# Substitutions in a minibinder against a DUF3850 protein

The target is a bacterial DUF3850 domain-containing protein.

Target sequence: MGKIRELAEKVGKWLDSWLFFGIAEEEDAKTHYIKCEKEFYQDVEEGYKPFEVRKNDRDYRAGDDIVLREYDKDLGVLTGREQRVNIIYFLDKYPGIEPGYCILGIEPY

Starting binder sequence: SNLSLDQKVQIFLNEIEYVKAVLRRWERKVRENFYDPKLISEYKKLKDKKKIELRRNIAYLVELEDQ

Every structure and outcome here is a computed view of the interface, not a laboratory measurement.

## Trial 1: Arg25Gln + Glu65Tyr

The starting binder is the first baseline. Its Arg25, in helix 1, touches target Asn86 and forms a salt bridge with Glu107. Its Glu65, in helix 2, lies against target Gly2 and Ile4 and hydrogen-bonds to the backbone of Lys3, Ile4 and Arg5.

The Arg25Gln + Glu65Tyr change is predicted to be roughly neutral for binding, so the baseline stays. Gln25 finds no steady partner, and Tyr65 keeps only target Ile4. The binder shifts, with helix 1 losing contact with target Ile4 and Leu7. The contacts do not explain why these losses cost so little.

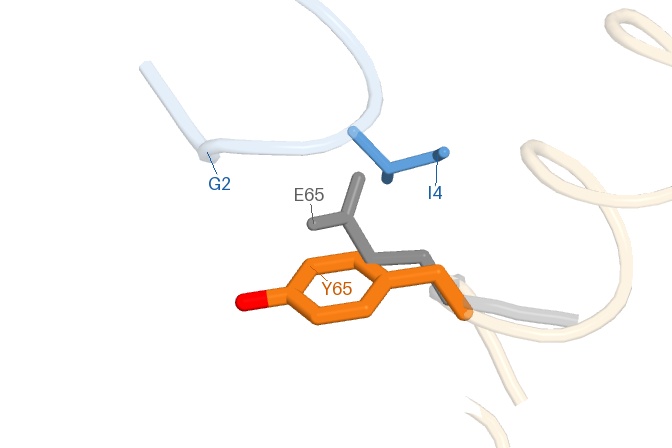
Glu65Tyr near target Gly2 and Ile4, with the old binder laid onto the new pose, the old side chain gray, the new one orange and target residues blue. Dashes in these pictures mark polar contacts in a single prediction; the discussion ignores those that don't recur across predictions.

## Trial 2: Gln10His

Binder Gln10, in helix 1, has no steady contact with the target.

Once Gln10His is introduced, the predicted interaction strengthens, and this variant becomes the baseline. His10 hydrogen-bonds to target Asp92 and rests against both Asp92 and Lys93. The gain probably comes from a compact ring that holds a hydrogen-bond donor toward the carboxylate while offering a surface for packing.

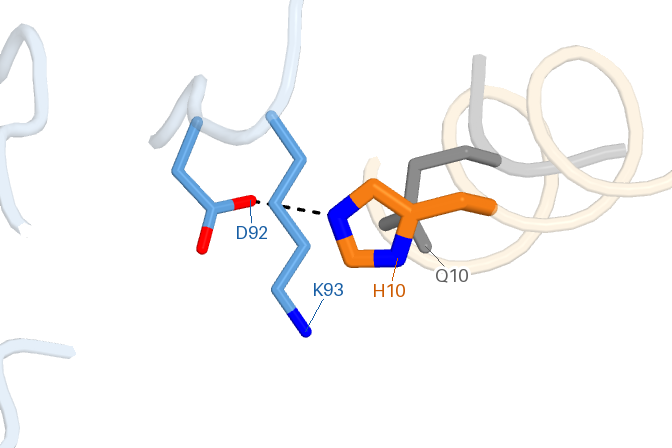
Gln10His beside target Asp92 and Lys93.

## Trial 3: Arg25His + Val62Tyr

Binder Arg25 hydrogen-bonds to target Asn86 and pairs with Glu107. Binder Val62, in helix 2, sits against target Ile4 and Arg5.

The computed verdict on Arg25His + Val62Tyr is strongly detrimental, and the pair is dropped. The binder can no longer be placed with confidence, so its new contacts are unknown. Histidine may lack the reach and charge of arginine, or tyrosine may crowd a site that fits valine, but the effects cannot be separated.

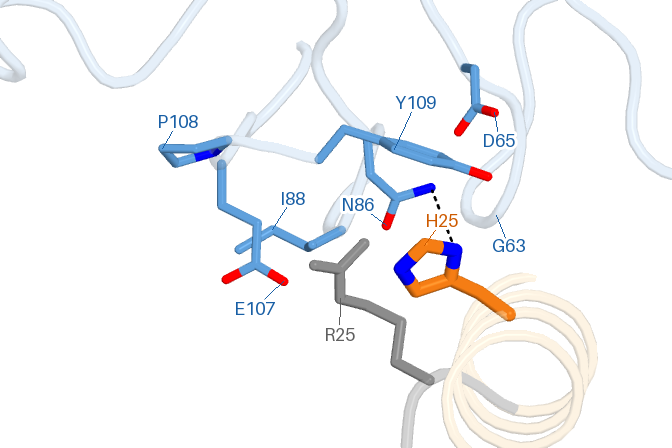
Arg25His with target Gly63, Asp65, Asn86, Ile88, Glu107, Pro108 and Tyr109.

## Trial 4: Ile58Lys + Glu65Arg

In binder helix 2, Ile58 touches target Leu7 and Ala8, while Glu65 holds the target backbone from Lys3 to Arg5.

If you make Ile58Lys + Glu65Arg, predicted binding goes down sharply, and the baseline stands. No reliable arrangement of the complex emerges. Plausibly, lysine brings a charge into a hydrophobic patch, while arginine replaces a hydrogen-bond acceptor with a positive group near target Lys3 and Arg5. Either could be responsible.

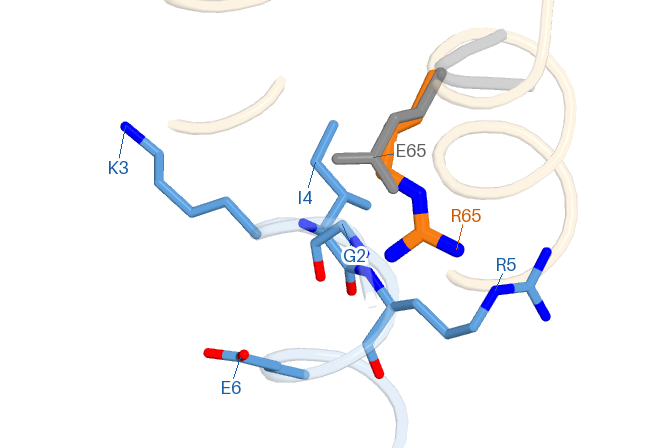
Glu65Arg, with the variant laid onto the earlier design's pose, near target Gly2, Lys3, Ile4, Arg5 and Glu6.

## Trial 5: His10Gln + Asp48Pro

Binder His10 engages target Asp92 and Lys93, whereas binder Asp48, in helix 2, has no steady target partner.

The His10Gln + Asp48Pro change hurts predicted binding and is discarded. Gln10 loses the bond to target Asp92 and only grazes Lys93. Contacts from binder Phe12 to target Leu7 and from binder Tyr35 to target Phe21 also disappear. Reversing trial 2 probably explains some of the decline, and proline, which lacks a backbone NH, may also disturb the helix.

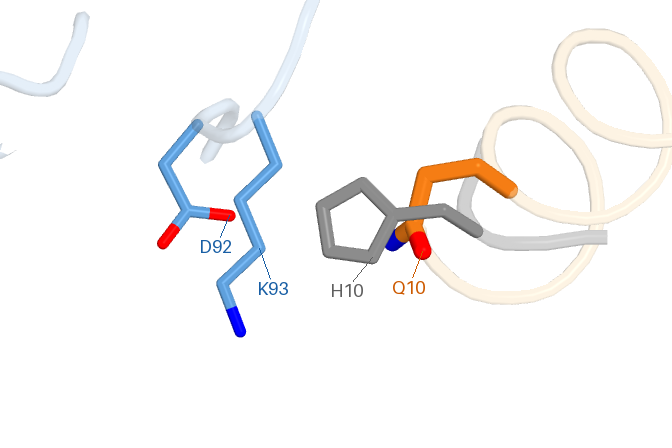
His10Gln beside target Asp92 and Lys93.

## Trial 6: Tyr18Ser + Asp48Glu

Binder Tyr18, in helix 1, lies on the target strand residues Ile88 and Tyr89. Binder Asp48 makes no lasting contact.

Once Tyr18Ser + Asp48Glu is introduced, the modelled interaction strengthens, and both substitutions join the baseline. Ser18 still touches target Tyr89 and hydrogen-bonds to the Phe90 backbone, while binder Asn14 gains a hydrogen bond to target Asp92. A small hydroxyl side chain may let the helix settle against the strand. Glu48 has no steady partner, though an indirect contribution cannot be excluded.

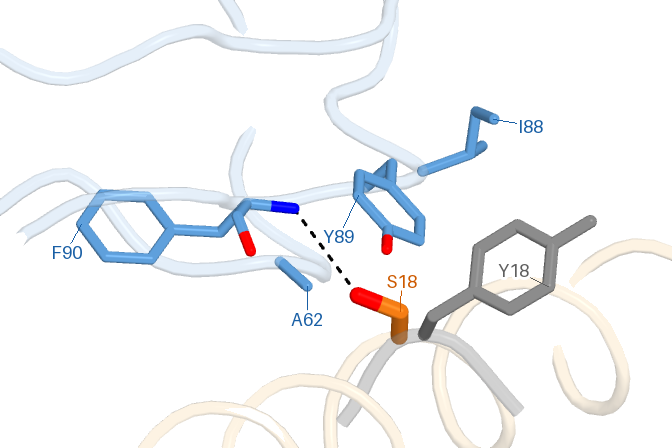
Tyr18Ser with target Ala62, Ile88, Tyr89 and Phe90.

## Trial 7: Leu13Phe + Val19Leu

In binder helix 1, Leu13 touches target Leu7, and Val19 touches target Trp18.

Leu13Phe + Val19Leu is judged detrimental in the prediction and is not kept. Both larger side chains retain their partners, but binder Glu27 and Val30 lose target Phe21, and Glu27 loses its bond to the target Gly22 backbone. Extra bulk at already occupied sites may lever the end of the helix away from this target loop.

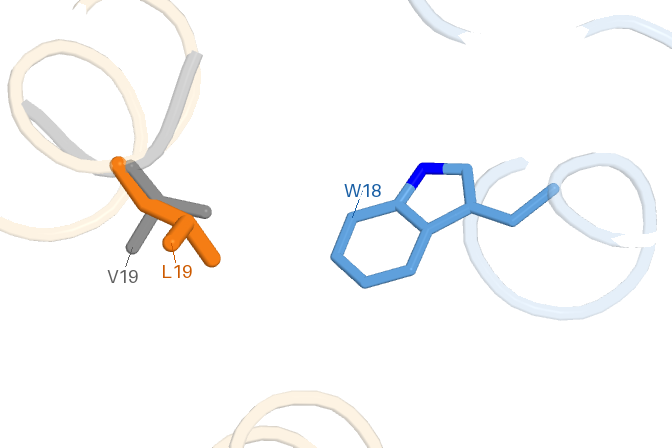
Val19Leu beside target Trp18.

## Trial 8: Ile16Val

Binder Ile16, in helix 1, rests against target Trp14.

If you make Ile16Val, predicted binding stays about level, and the baseline keeps isoleucine. Val16 still reaches target Trp14. Both side chains are hydrophobic and branched at the beta carbon, so the extra carbon of isoleucine appears dispensable here.

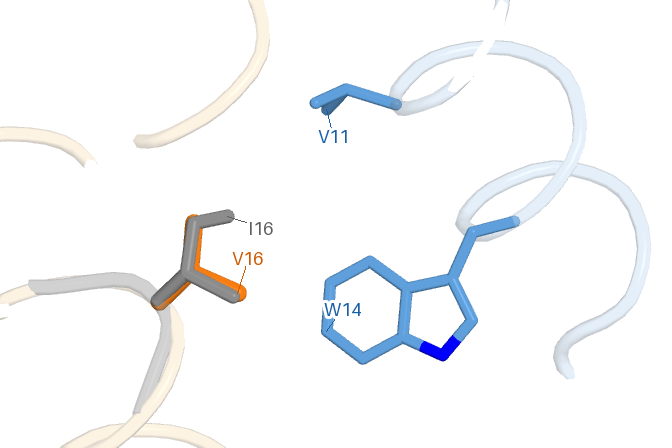
Ile16Val with target Val11 and Trp14.

## Trial 9: Lys20Glu + Arg24Lys

In binder helix 1, Lys20 lies along target Trp14, and Arg24 touches target Glu26.

The Lys20Glu + Arg24Lys change is predicted to hurt binding and is rejected. Glu20 retains target Trp14 but sits close to the similarly charged Glu26, while Lys24 moves to target Glu25. New contacts from binder Ile40 and Lys44 to target Phe20 do not make up the difference. Repulsion from the acidic target loop is a likely cause, although losing arginine may also matter.

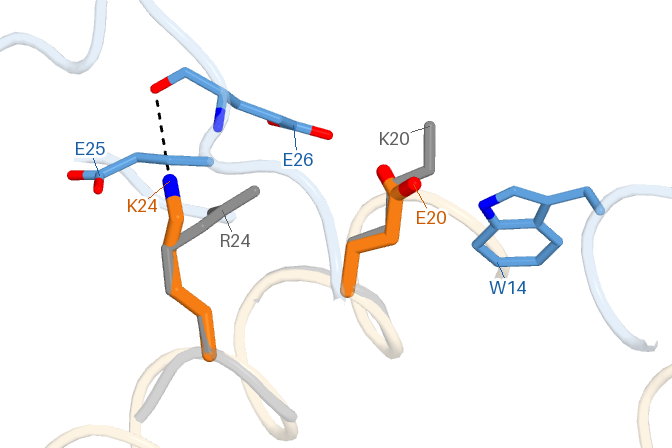
Lys20Glu + Arg24Lys with target Trp14, Glu25 and Glu26.

## Trial 10: Leu5Tyr

Binder Leu5, near the start of helix 1, touches target Ile4.

Once Leu5Tyr is introduced, the predicted interaction weakens, so leucine stays. Tyr5 scarcely reaches target Ile4, and binder Val9 and Val62 lose that residue, although binder Leu61 picks it up. Both binder helices gather aliphatic side chains around target Ile4, and a large ring with a polar tip probably fits this cluster poorly.

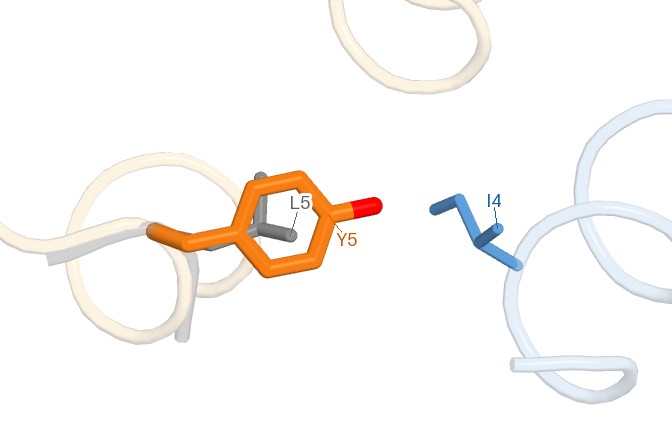
Leu5Tyr beside target Ile4.

## Trial 11: Glu27Ile + Val30Met

Late in binder helix 1, Glu27 touches target Phe21, Gly22 and Ile23 and hydrogen-bonds to the Gly22 and Ile23 backbone. Binder Val30 also meets target Phe21.

The computed verdict on Glu27Ile + Val30Met is largely inconsequential, and neither is adopted. Ile27 keeps only target Ile23, Met30 has no steady partner, and binder Tyr43 loses target Phe21. Binder Lys20 now also touches target Ile23, so nonpolar packing there may offset the lost hydrogen bonds.

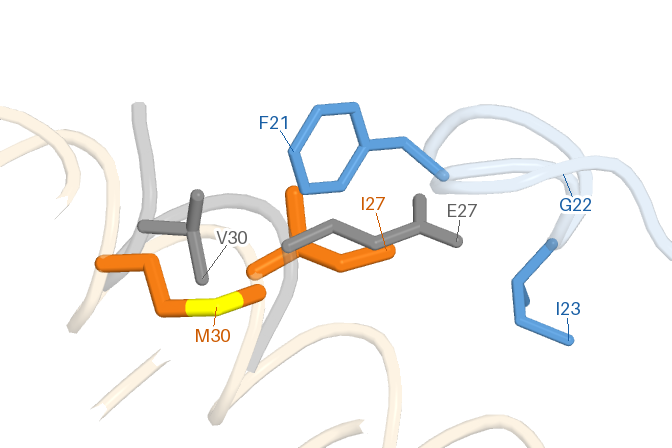
Glu27Ile + Val30Met with target Phe21, Gly22 and Ile23.

## Trial 12: His10Asn + Ile58Val

Binder His10 bonds to target Asp92 and touches Lys93, while binder Ile58 covers target Leu7 and Ala8.

If you make His10Asn + Ile58Val, expected binding hardly moves, and the baseline is unchanged. Asn10 preserves the hydrogen bond without histidine's packing, and Val58 keeps only target Ala8. Binder Ser18 switches its backbone partner from target Phe90 to Ile88. This suggests that a well-placed donor matters more at position 10 than the ring itself.

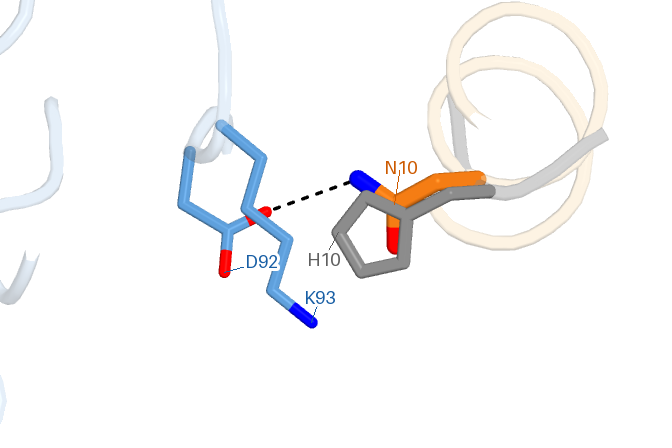
His10Asn beside target Asp92 and Lys93.

## Trial 13: His10Glu

Binder His10, the partner of target Asp92 and Lys93, is now replaced on its own.

The His10Glu change hurts modelled binding, and histidine is retained. Glu10 touches target Lys93 but brings a negative charge close to Asp92. Binder Asn14 also gives up target Asp92, bonding to the Phe90 backbone instead. Exchanging a donor for a repelling carboxylate probably costs more than the nearby lysine can repay.

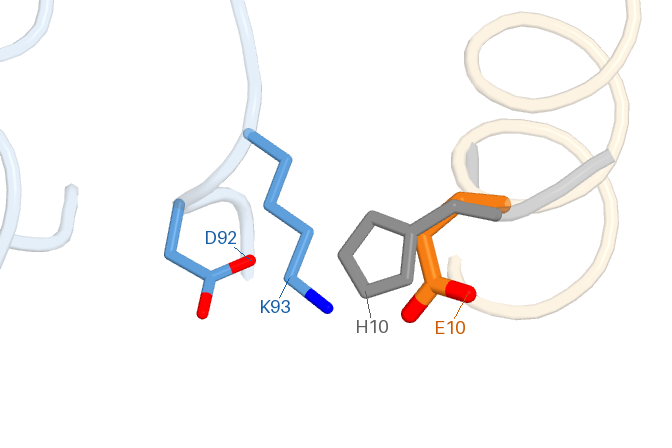
His10Glu beside target Asp92 and Lys93.

## Trial 14: Tyr43Phe + Lys47Val

In binder helix 2, Tyr43 touches target Phe21, while Lys47 lies against target Trp18 and hydrogen-bonds to the Phe20 backbone.

Once Tyr43Phe + Lys47Val is introduced, the predicted interaction persists nearly unaltered, and the baseline stays. Phe43 touches both target Phe20 and Phe21, and binder Lys44 also reaches Phe20. Val47 keeps target Trp18 but loses the hydrogen bond. Added packing on this aromatic loop may balance that loss.

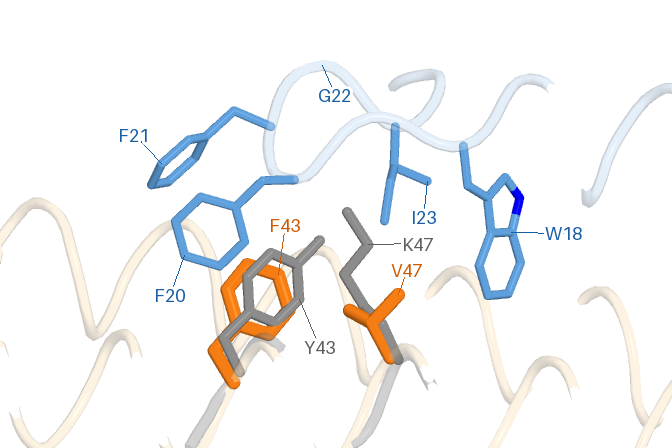
Tyr43Phe + Lys47Val with target Trp18, Phe20, Phe21, Gly22 and Ile23.

## Trial 15: Ile11Leu + Val30Ile

Toward opposite ends of binder helix 1, Ile11 touches target Tyr94, and Val30 touches target Phe21.

Ile11Leu + Val30Ile is judged beneficial in the prediction and becomes the baseline. Both new residues keep the same aromatic partners, and binder Arg28 gains contact with target Tyr109. Modest changes in hydrophobic shape may improve the fit against these rings, but neither substitution can be credited separately.

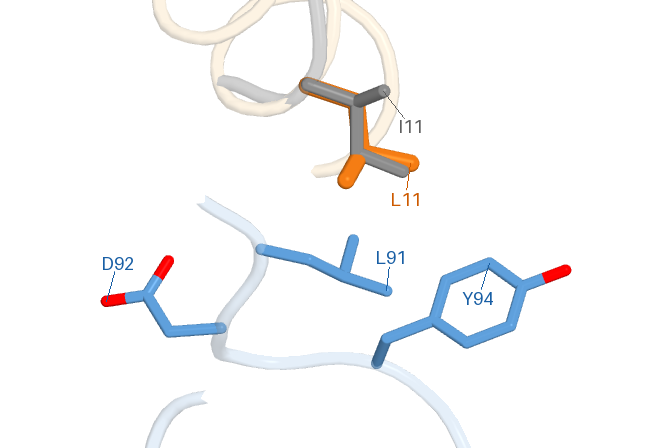
Ile11Leu with target Leu91, Asp92 and Tyr94.

## Trial 16: Glu15Gln + Arg56Glu

Neither Glu15 in binder helix 1 nor Arg56 in helix 2 steadily contacts the target.

If you make Glu15Gln + Arg56Glu, predicted binding essentially stays put, and the pair is not carried forward. The new residues also lack steady partners, which probably explains the tolerance. Elsewhere, binder Lys51 gains a bond to the target Leu15 backbone, while binder Phe12 loses target Leu7 and binder Arg25 loses its salt bridge.

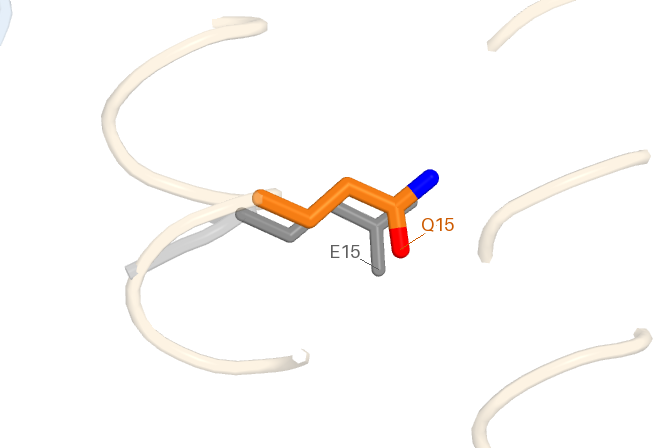
Glu15Gln, with no target residue close enough to be drawn.

## Trial 17: Arg25Gln + Val62Ile

Binder Arg25 touches target Asn86, pairs with Glu107 and hydrogen-bonds to the Pro108 backbone. Binder Val62 meets target Ile4 and Arg5.

The Arg25Gln + Val62Ile change is predicted to hurt binding and is dropped. Gln25 keeps target Asn86 and Pro108 but loses Glu107. Ile62 keeps only target Arg5, and binder Glu65 loses its bonds to the target Ile4 and Arg5 backbone. Since Arg25Gln is tolerated in trial 1, crowding at position 62 is a plausible cause, though that trial has a different baseline and accompanying substitution.

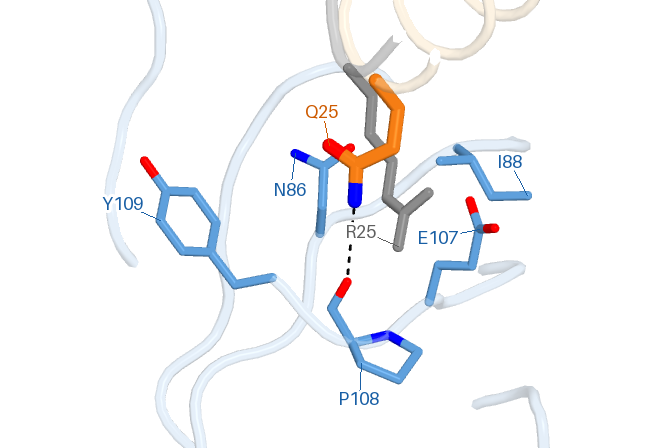
Arg25Gln with target Asn86, Ile88, Glu107, Pro108 and Tyr109.

## The final design and what the target wants

The best design is the baseline from trial 15, carrying Gln10His + Ile11Leu + Tyr18Ser + Val30Ile + Asp48Glu. It is predicted to bind far better than the starting binder, and its interface is modelled with confidence.

Final binder sequence: SNLSLDQKVHLFLNEIESVKAVLRRWERKIRENFYDPKLISEYKKLKEKKKIELRRNIAYLVELEDQ

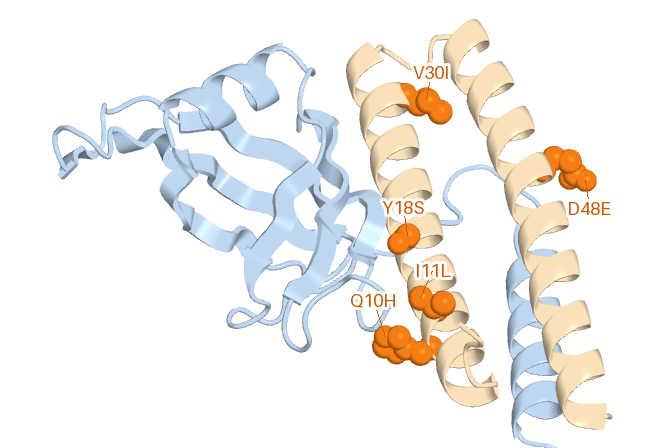
The whole final complex, with the target pale blue, the binder pale orange and side chains that differ from the start as orange spheres.

The predictions favor a binder that covers the target's hydrophobic residues without crowding them. Binder Leu5, Val9 and Val62 surround target Ile4, and binder Phe12, Leu13 and Ile58 meet target Leu7. Binder Ile16, Val19, Leu23 and Leu54 line the surface formed by target Trp14 and Trp18. Aliphatic side chains also suit binder positions 11 and 30, where leucine and isoleucine together are favored against target Tyr94 and Phe21.

Around this core, the predictions favor well-placed polar groups. The clearest case is a donor at binder position 10 for target Asp92, with histidine favored and asparagine apparently adequate. Serine at position 18 suits the target backbone at Phe90, although it is tested only alongside Asp48Glu. Binder Arg25 near target Glu107 and binder Glu65 at the start of the target's first helix are sensible to retain, though neither appears indispensable.

The predictions disfavor tyrosine at binder position 5 and negative charge at 10. Paired substitutions also argue, less specifically, against extra bulk at 13, 19 and 62, negative charge at 20, positive charge at 58 and 65, and proline within helix 2.